Biochemist: How does a binder grip a surface where acidic and basic side chains sit side by side on helices, bordered by proline-containing loops? That is the problem at this site on pde-3, a probable 3',5'-cyclic phosphodiesterase from Caenorhabditis elegans.

The target sequence is: RYDTRELDTDPDLAETAVWSFPIFQMSRKHPQTILSRLTYNIFQQAELFRIFKVSPIKFFNFFHALEKGYWEIPYHNRIHAADVLHGCYYLSAHPVRSTFLTPKTPDSVLTPPHPHHQHSSIMSQLSTLELMALFTAAAMHDYDHPGRTNAFLVQVEDKKAILYNDRSVLENHHAAESWKLLNKPENHFIENLDPAEMKRFRYLVLEYILATDLKQHFEIIMTFTERLTEIDVQVETDRLLIGKLLIKMADINSPTKPYGLHRQWTDRICEEFYEQGDDERRRGLPITPYMDRGDAQVAKLQDSFIAHVVSPLATAMNECGLLPILPGLDTSELIINMEHNHRKWKEQIELE

The starting binder, a 123-residue nanobody, is: QLQLQESGPGLVKPSETLSLTCTVSGGSIRSFDFYWGWIRQPPGKGLEWIGDIYYNGQTYYNPSLENRVTISVDTSKNQFSLKLSSVTAADTAVYYCAREWIDLVGWPHFDVRGQGTLVTVSS

The predicted pose of the binder on its target:
Amino acid sequence: RYDTRELDTDPDLAETAVWSFPIFQMSRKHPQTILSRLTYNIFQQAELFRIFKVSPIKFFNFFHALEKGYWEIPYHNRIHAADVLHGCYYLSAHPVRSTFLTPKTPDSVLTPPHPHHQHSSIMSQLSTLELMALFTAAAMHDYDHPGRTNAFLVQVEDKKAILYNDRSVLENHHAAESWKLLNKPENHFIENLDPAEMKRFRYLVLEYILATDLKQHFEIIMTFTERLTEIDVQVETDRLLIGKLLIKMADINSPTKPYGLHRQWTDRICEEFYEQGDDERRRGLPITPYMDRGDAQVAKLQDSFIAHVVSPLATAMNECGLLPILPGLDTSELIINMEHNHRKWKEQIELE
Amino acid sequence: QLQLQESGPGLVKPSETLSLTCTVSGGSIRSFDFYWGWIRQPPGKGLEWIGDIYYNGQTYYNPSLENRVTISVDTSKNQFSLKLSSVTAADTAVYYCAREWIDLVGWPHFDVRGQGTLVTVSS
């Protein structure tokens, strides 16, 4: 159903490497196909079709089926999946100032290519298999999300909570169900991977999806900061850790976006929270904090989320040079936007 | 084919509250992608954004009017409303309800607009 010539020449898709990419405007133009269109563009930019001999037919079969399996709920829908995928692409594609990209080679007087180090991207340091796993995991990471939290599913003894023994319930569900979808013969776009590549691709996809469980948030940040002086991009486990930082930052990106995007994501997550609170009320359960539509606490929720969740990750990445810094800026636009948005929420709290 | 229709009194006395209702038909006010807004056009002047509301009740107001404006939504009736308190002759305008999308910096853009209703503030 897709014309790849149309996709290859779409000027909107040609500018996907911009942090302020207008994801909501694009989704309105392509309400049922935003994820598959964006994934195609990113796979083309990373040359994944050529390198892994990916069938375009099976590719679109899979990503369209994946896209349809996201629910029509305010936040955890196909647009969020596309937004996280875009974030992973942006964060990996731009040159970064990280010391991790500085070679430890002994002095080589004959080849001093010092200007090249300022143009190195995280994408250039990851293998192409690792890139395909990261982008695929980003698209999959919330597949079949019902708009309820892990804690809620545990409390109501949902079938998924029982199946996964209350541990990373949703994240295991996303990984398992999206993998079953991928394994259908008509969807199996990775069919040309050899057995070692297939085993590694599956391992990486699972690691990236499971890393999006916020219960692992601070452990991942601490592991990175404790290893900071010893990070070596030639070591597979260090590349995996960097990839986890990328998908985590992309997953919680909203406060680091321009205000117009942040405002819309905020209103959407609040409505989804209120839907859970309504369900809790109907069941006679205590309403989870911030989920009572009759007692909106939006500014306090956002202040807390930025201060305790987003800023620790974004600041850690920025201080070690893992965030892109555009020409003319002294720091990452992610930090600039986050500080602007955080200031607006703090001011709103004082007026309340 | 989404349609918006304003309703309410066309004459309001100074110092009283202007009250309008917008009825949405041909689509649902429960929209993830859009906001529901009020704009007005005083005689001989350009359009002025008053404010908007997301269907969960979250409001955003023009700072110059925020002390006098209340926008509310009733999803069960597929309606949203405007109240503007302490009106004066300066509030005489054609009032429109609209569906909005929000740009990168947070400015509203109106893609569907009602036909408008004249509200005159006069003793």

Structural biologist: Nothing here is measured: the structures and all effects on binding are computed predictions. Numbering runs sequentially along each chain, not by an antibody scheme.

The binder's CDR1 and CDR2 loops meet the target's charged stretch of R263, D267, R268 and E271. CDR1 also reaches the target loop from E72 to P74, while CDR3 lies against target residues around Q25 and L261.

Biochemist: Take each mutant against the best design so far. Gain, loss or no change from I102Y in CDR3?

Structural biologist: A large predicted loss. Binder I102 rests against target R263 and Q264, and its backbone hydrogen-bonds to Q264. With tyrosine, the binder cannot be placed reliably. Perhaps the ring is too bulky to let that backbone approach the helix.

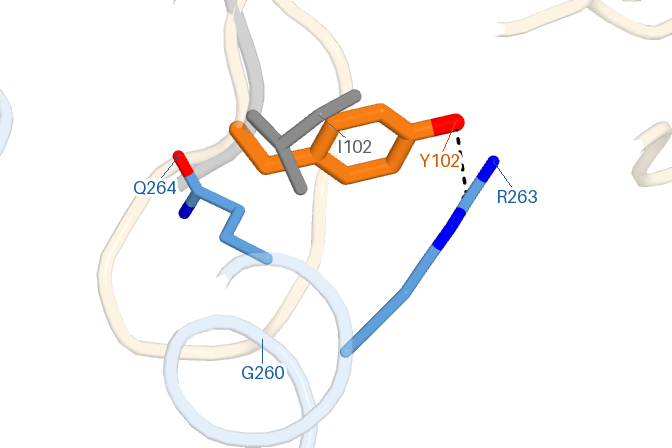
Close-up of I102Y, with the old side chain gray, the new one orange and target G260, R263 and Q264 blue. Only one of the repeated predictions is pictured each time, with dashes for its possible hydrogen bonds; the discussion ignores those that don't recur across predictions.

Biochemist: Does N56T in CDR2 leave binding unchanged?

Structural biologist: No, predicted binding goes down. Binder N56 hydrogen-bonds to the backbone of target D267 and lies against E271 and Y274. Threonine keeps the packing but not the bond. Elsewhere, binder R30 and Y55 gain polar contacts with target E271, but R30 nears the like-charged target R293, and binder F32 and Y35 lose contacts. The branched side chain may shift how the loops sit.

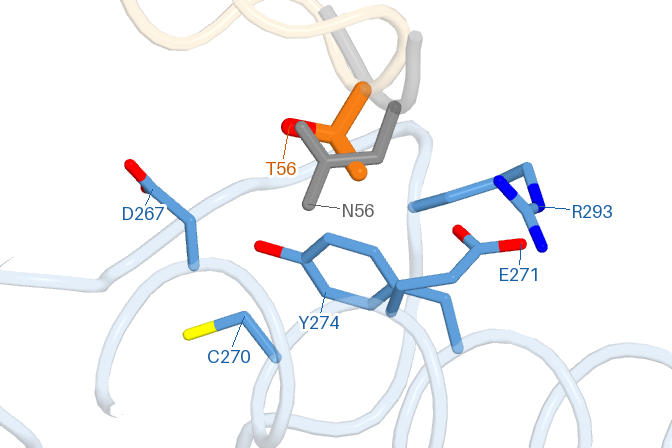
Close-up of N56T with target D267, E271, Y274 and R293.

Biochemist: Do D52F and W101Y together favour binding or disfavour it?

Structural biologist: They strongly disfavour it in the prediction, leaving no trustworthy binding position. Binder D52 in CDR2 forms a salt bridge with target R263, which phenylalanine cannot make. Binder W101 in CDR3 covers target Q25 and R28, and tyrosine offers a smaller face. Either edit, or both, could be responsible.

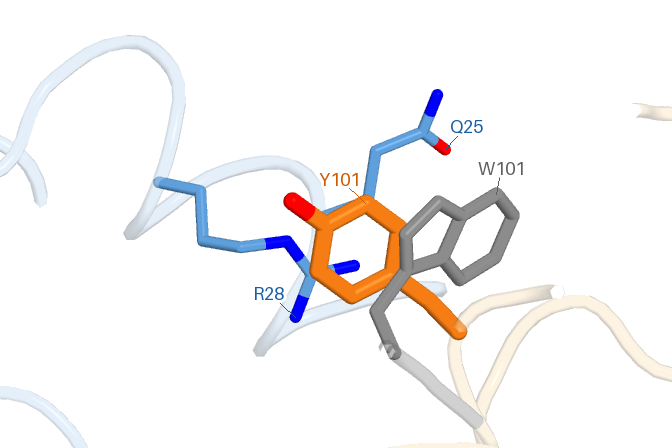
Close-up of W101Y with target Q25 and R28.

Biochemist: Gain, loss or no change from F32L paired with W101Y?

Structural biologist: A large computed loss, again with no dependable placement. Binder F32 in CDR1 spreads over target E72, I73 and P74, and its backbone hydrogen-bonds to R268. Leucine lacks the flat ring that often suits a proline neighbour. Both paired mutants contain W101Y, but it never appears alone, so its share is unknown.

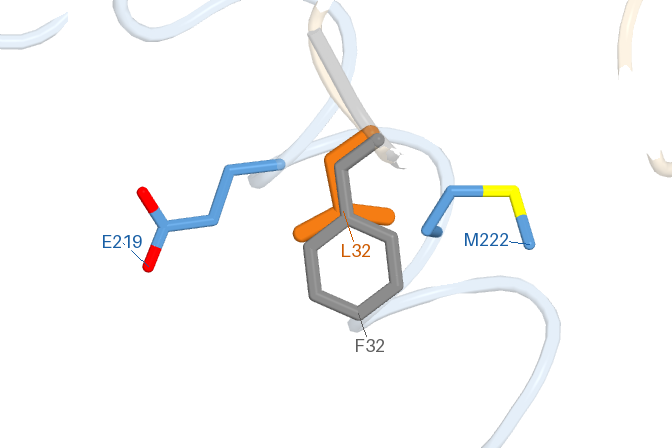
Close-up of F32L, the old binder laid onto the new pose, with target E219 and M222.

Biochemist: Does N56S leave binding unchanged?

Structural biologist: No, modelled binding goes up, and N56S is carried forward. Like threonine, serine stays against target E271 and Y274 and gives up the bond to the D267 backbone, but here the other contacts hold. That bond therefore looks dispensable, and I infer that a small, unbranched side chain fits most easily.

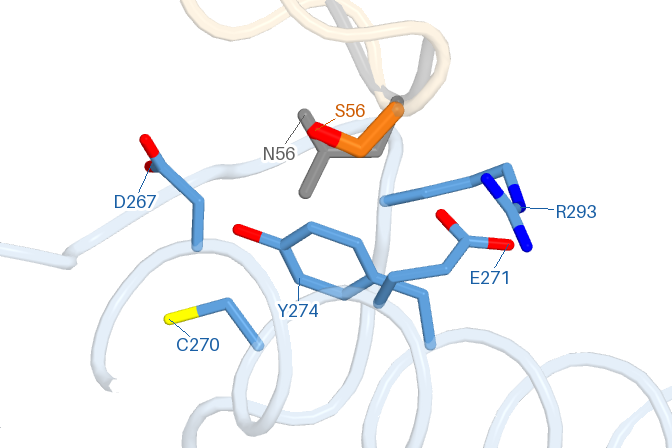
Close-up of N56S with target D267, E271, Y274 and R293.

Biochemist: Does F32T favour binding or disfavour it?

Structural biologist: It is predicted to disfavour it heavily. The binder has no reliable position from which to read new contacts. Threonine is small and polar, and presumably cannot replace the ring's broad cover of target I73 and P74.

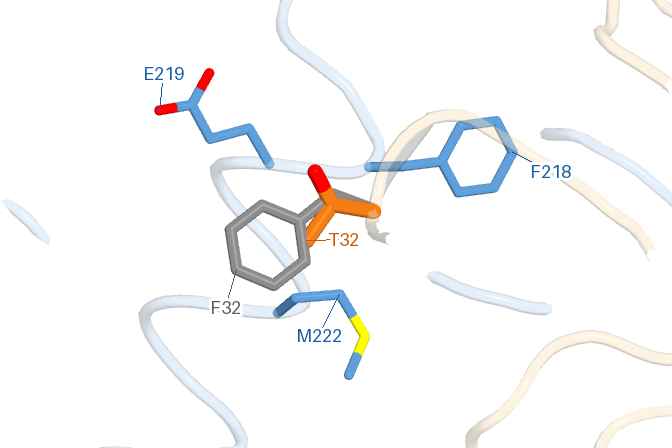
Close-up of F32T, the old binder laid onto the new pose, with target F218, E219 and M222.

Biochemist: Gain, loss or no change from Y54Q in CDR2?

Structural biologist: A large loss is expected. Binder Y54 leans on target D267, which also takes hydrogen bonds from binder Y35 and Y60. With glutamine, the arrangement of the complex becomes uncertain. A rigid ring may help organise this cluster in a way a flexible chain cannot.

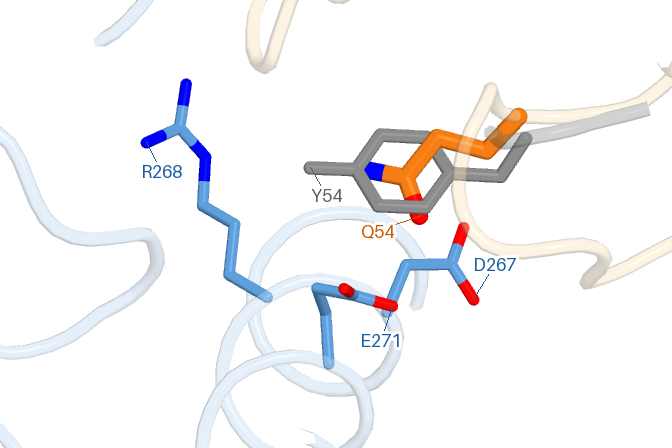
Close-up of Y54Q with target D267, R268 and E271.

Biochemist: Does Y54K leave binding where it is?

Structural biologist: No, predicted binding falls sharply. Lysine could in principle pair with target D267, yet no convincing complex emerges. Taken with glutamine, this suggests that the tyrosine's shape matters more than an opposite charge.

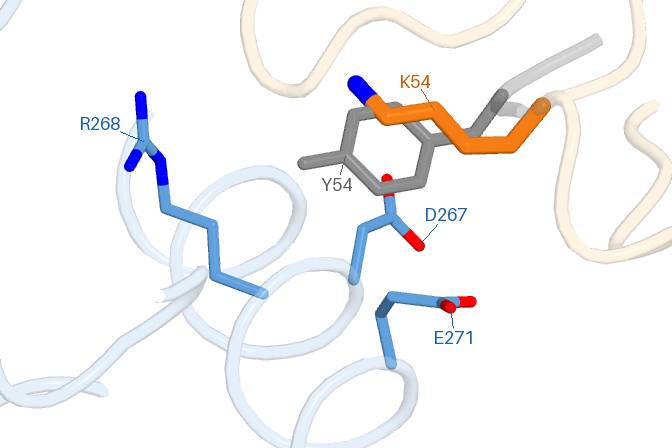
Close-up of Y54K with target D267, R268 and E271.

Biochemist: Does V105N in CDR3 favour binding or disfavour it?

Structural biologist: It strongly favours predicted binding, and joins N56S in the best design so far. Valine and asparagine both merely graze target Y259 and G260, and binder W101 loses its contact with target R28, so the contacts don't explain the gain. A polar side chain might suit this peripheral position or the loop's shape, but that is conjecture.

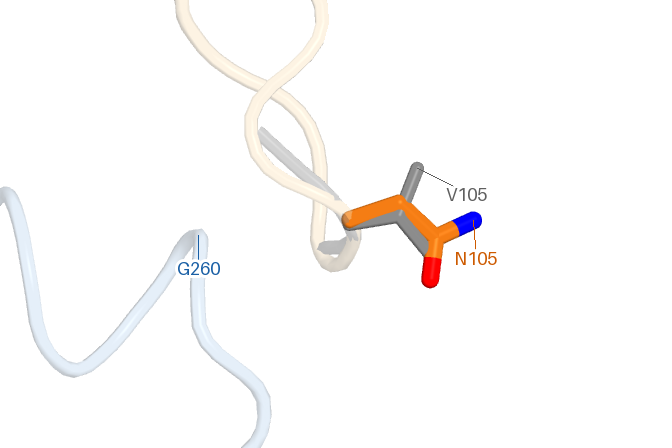
Close-up of V105N with target G260.

Biochemist: Gain, loss or no change from D103K in the same loop?

Structural biologist: Probably a loss in computed binding, so aspartate stays. Either side chain only brushes target G260. Binder W101, I102 and G106 gain contacts, while binder F32 loses its backbone bond to target R268 and binder D33 leaves target R28. That mixed exchange offers no clear cause.

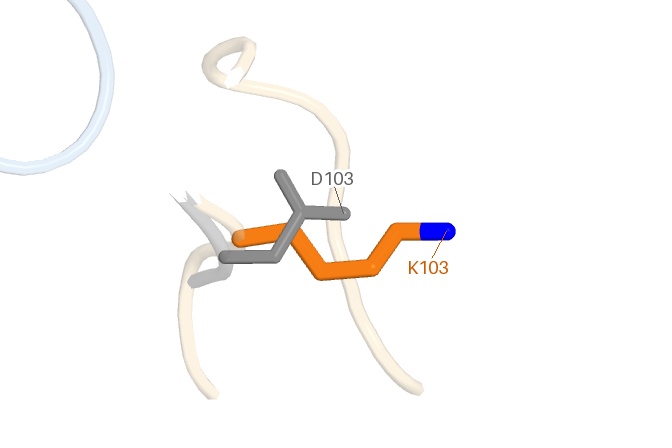
Close-up of D103K, with no target residue near enough to be drawn.

Biochemist: Does L104N leave binding unchanged?

Structural biologist: Yes, about unchanged in the prediction, and the edit is not kept. Binder L104 touches target S20 and L261, with a backbone-to-backbone hydrogen bond to G260. Asparagine retains that bond and the L261 contact, meets P22 and hydrogen-bonds to the S20 backbone. Target R28 regains binder W101 but loses binder D33. The changes appear to balance, so a large hydrophobic side chain seems unnecessary here.

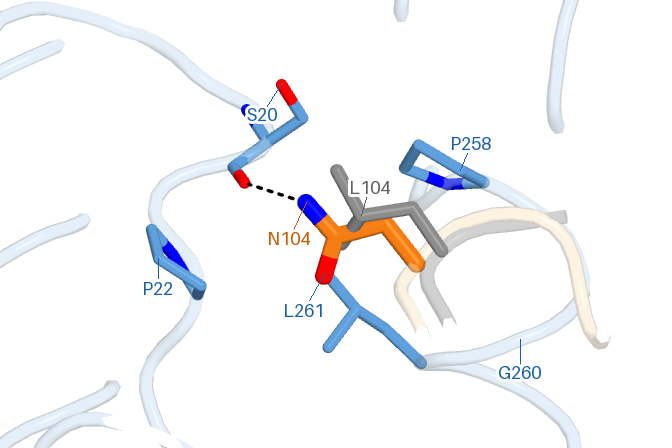
Close-up of L104N with target S20, P22, G260 and L261.

Biochemist: Does L104T favour binding or disfavour it?

Structural biologist: It slightly favours modelled binding, and is carried forward with N56S and V105N. Threonine trades target S20 for P22, keeping L261 and the backbone bond to G260. Binder W101 returns to target R28, this time without binder D33 leaving, which may account for the small advantage.

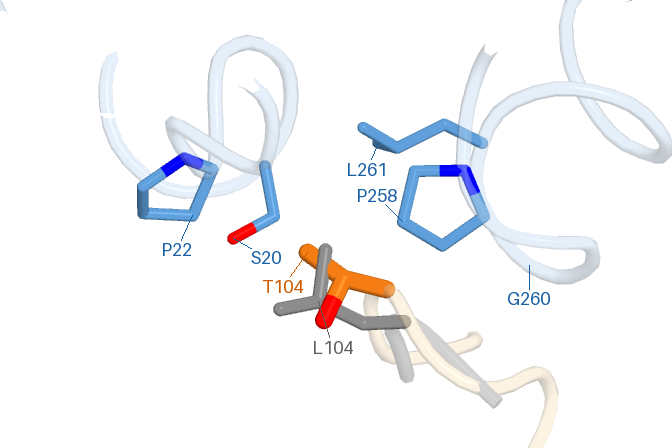
Close-up of L104T with target S20, P22, G260 and L261.

Biochemist: Gain, loss or no change from D103T?

Structural biologist: A large predicted loss. Binder D103 now skims target G260, L261 and Q264, and threonine is just as lightly engaged with Q25, G260 and Q264. Binder T104 swaps target P22 for S20 and P258, and binder I102 picks up target G260. These shifts hardly explain so large an effect. Since lysine also seems unfavourable, aspartate may support the loop's conformation.

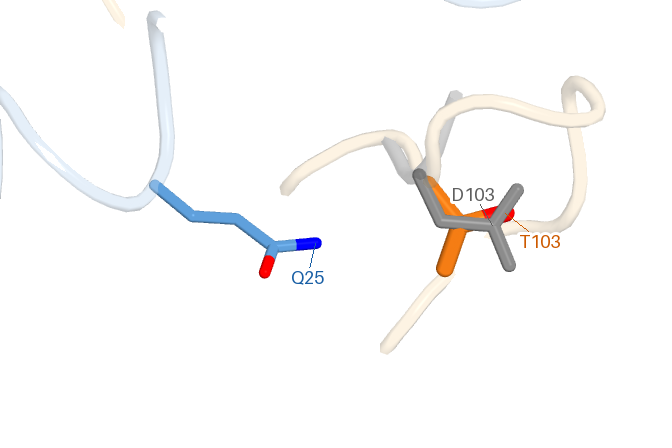
Close-up of D103T with target Q25.

Biochemist: Does F32I leave binding unchanged?

Structural biologist: No, computed binding goes down. Isoleucine still covers target I73 and P74 but loses E72 and the backbone bond to R268, although binder Y54 now touches that arginine. Hydrophobic bulk seems to do part of the ring's job, more than threonine manages, without matching its reach.

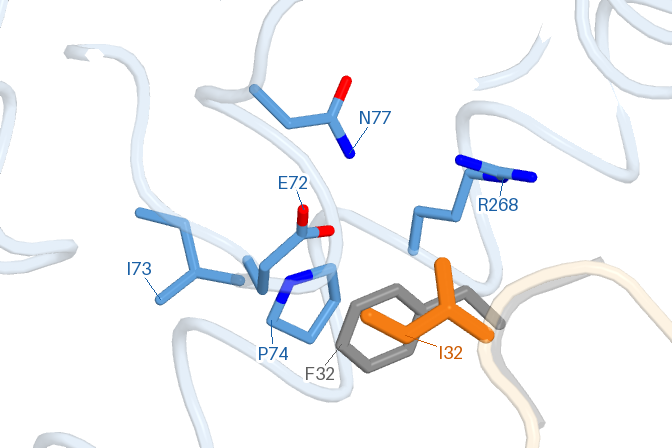
Close-up of F32I with target E72, I73, P74 and R268.

Biochemist: Which design ranks highest overall?

Structural biologist: The one carrying N56S, V105N and L104T. Its predicted binding is far better than the start's, and its interface is modelled with confidence.

Its sequence is: QLQLQESGPGLVKPSETLSLTCTVSGGSIRSFDFYWGWIRQPPGKGLEWIGDIYYSGQTYYNPSLENRVTISVDTSKNQFSLKLSSVTAADTAVYYCAREWIDTNGWPHFDVRGQGTLVTVSS

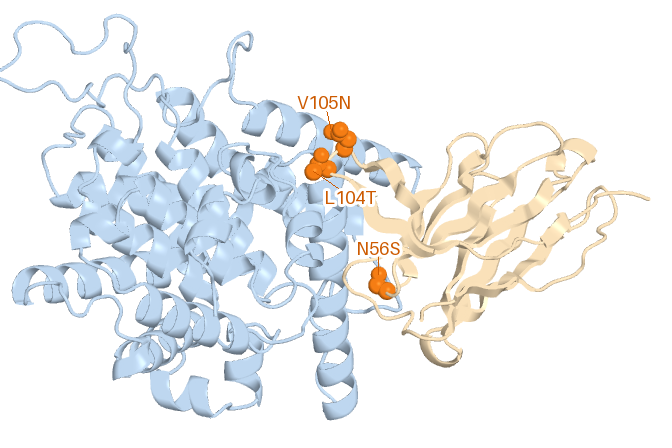
The whole final complex, target pale blue and binder pale orange, with the side chains changed by N56S, V105N and L104T as orange spheres.

Biochemist: So what does this target want from a binder?

Structural biologist: The predictions favour aromatic rings at binder positions 32 and 54, against the target's I73–P74 loop and D267 respectively, and isoleucine over tyrosine at 102. Around them, binder Y35 and Y60 hydrogen-bond to target D267, binder D33 and D52 pair with target R268 and R263, and binder W101 covers target Q25 and R28, though no mutant isolates those roles.

At the binder's edges, they favour modest polar side chains: serine at 56, asparagine at 105 and, narrowly, threonine at 104, with its backbone bonded to target G260. They argue against removing the rings at 32 or 54, putting threonine at 56, or replacing D103, which appears to matter despite scarcely touching the target.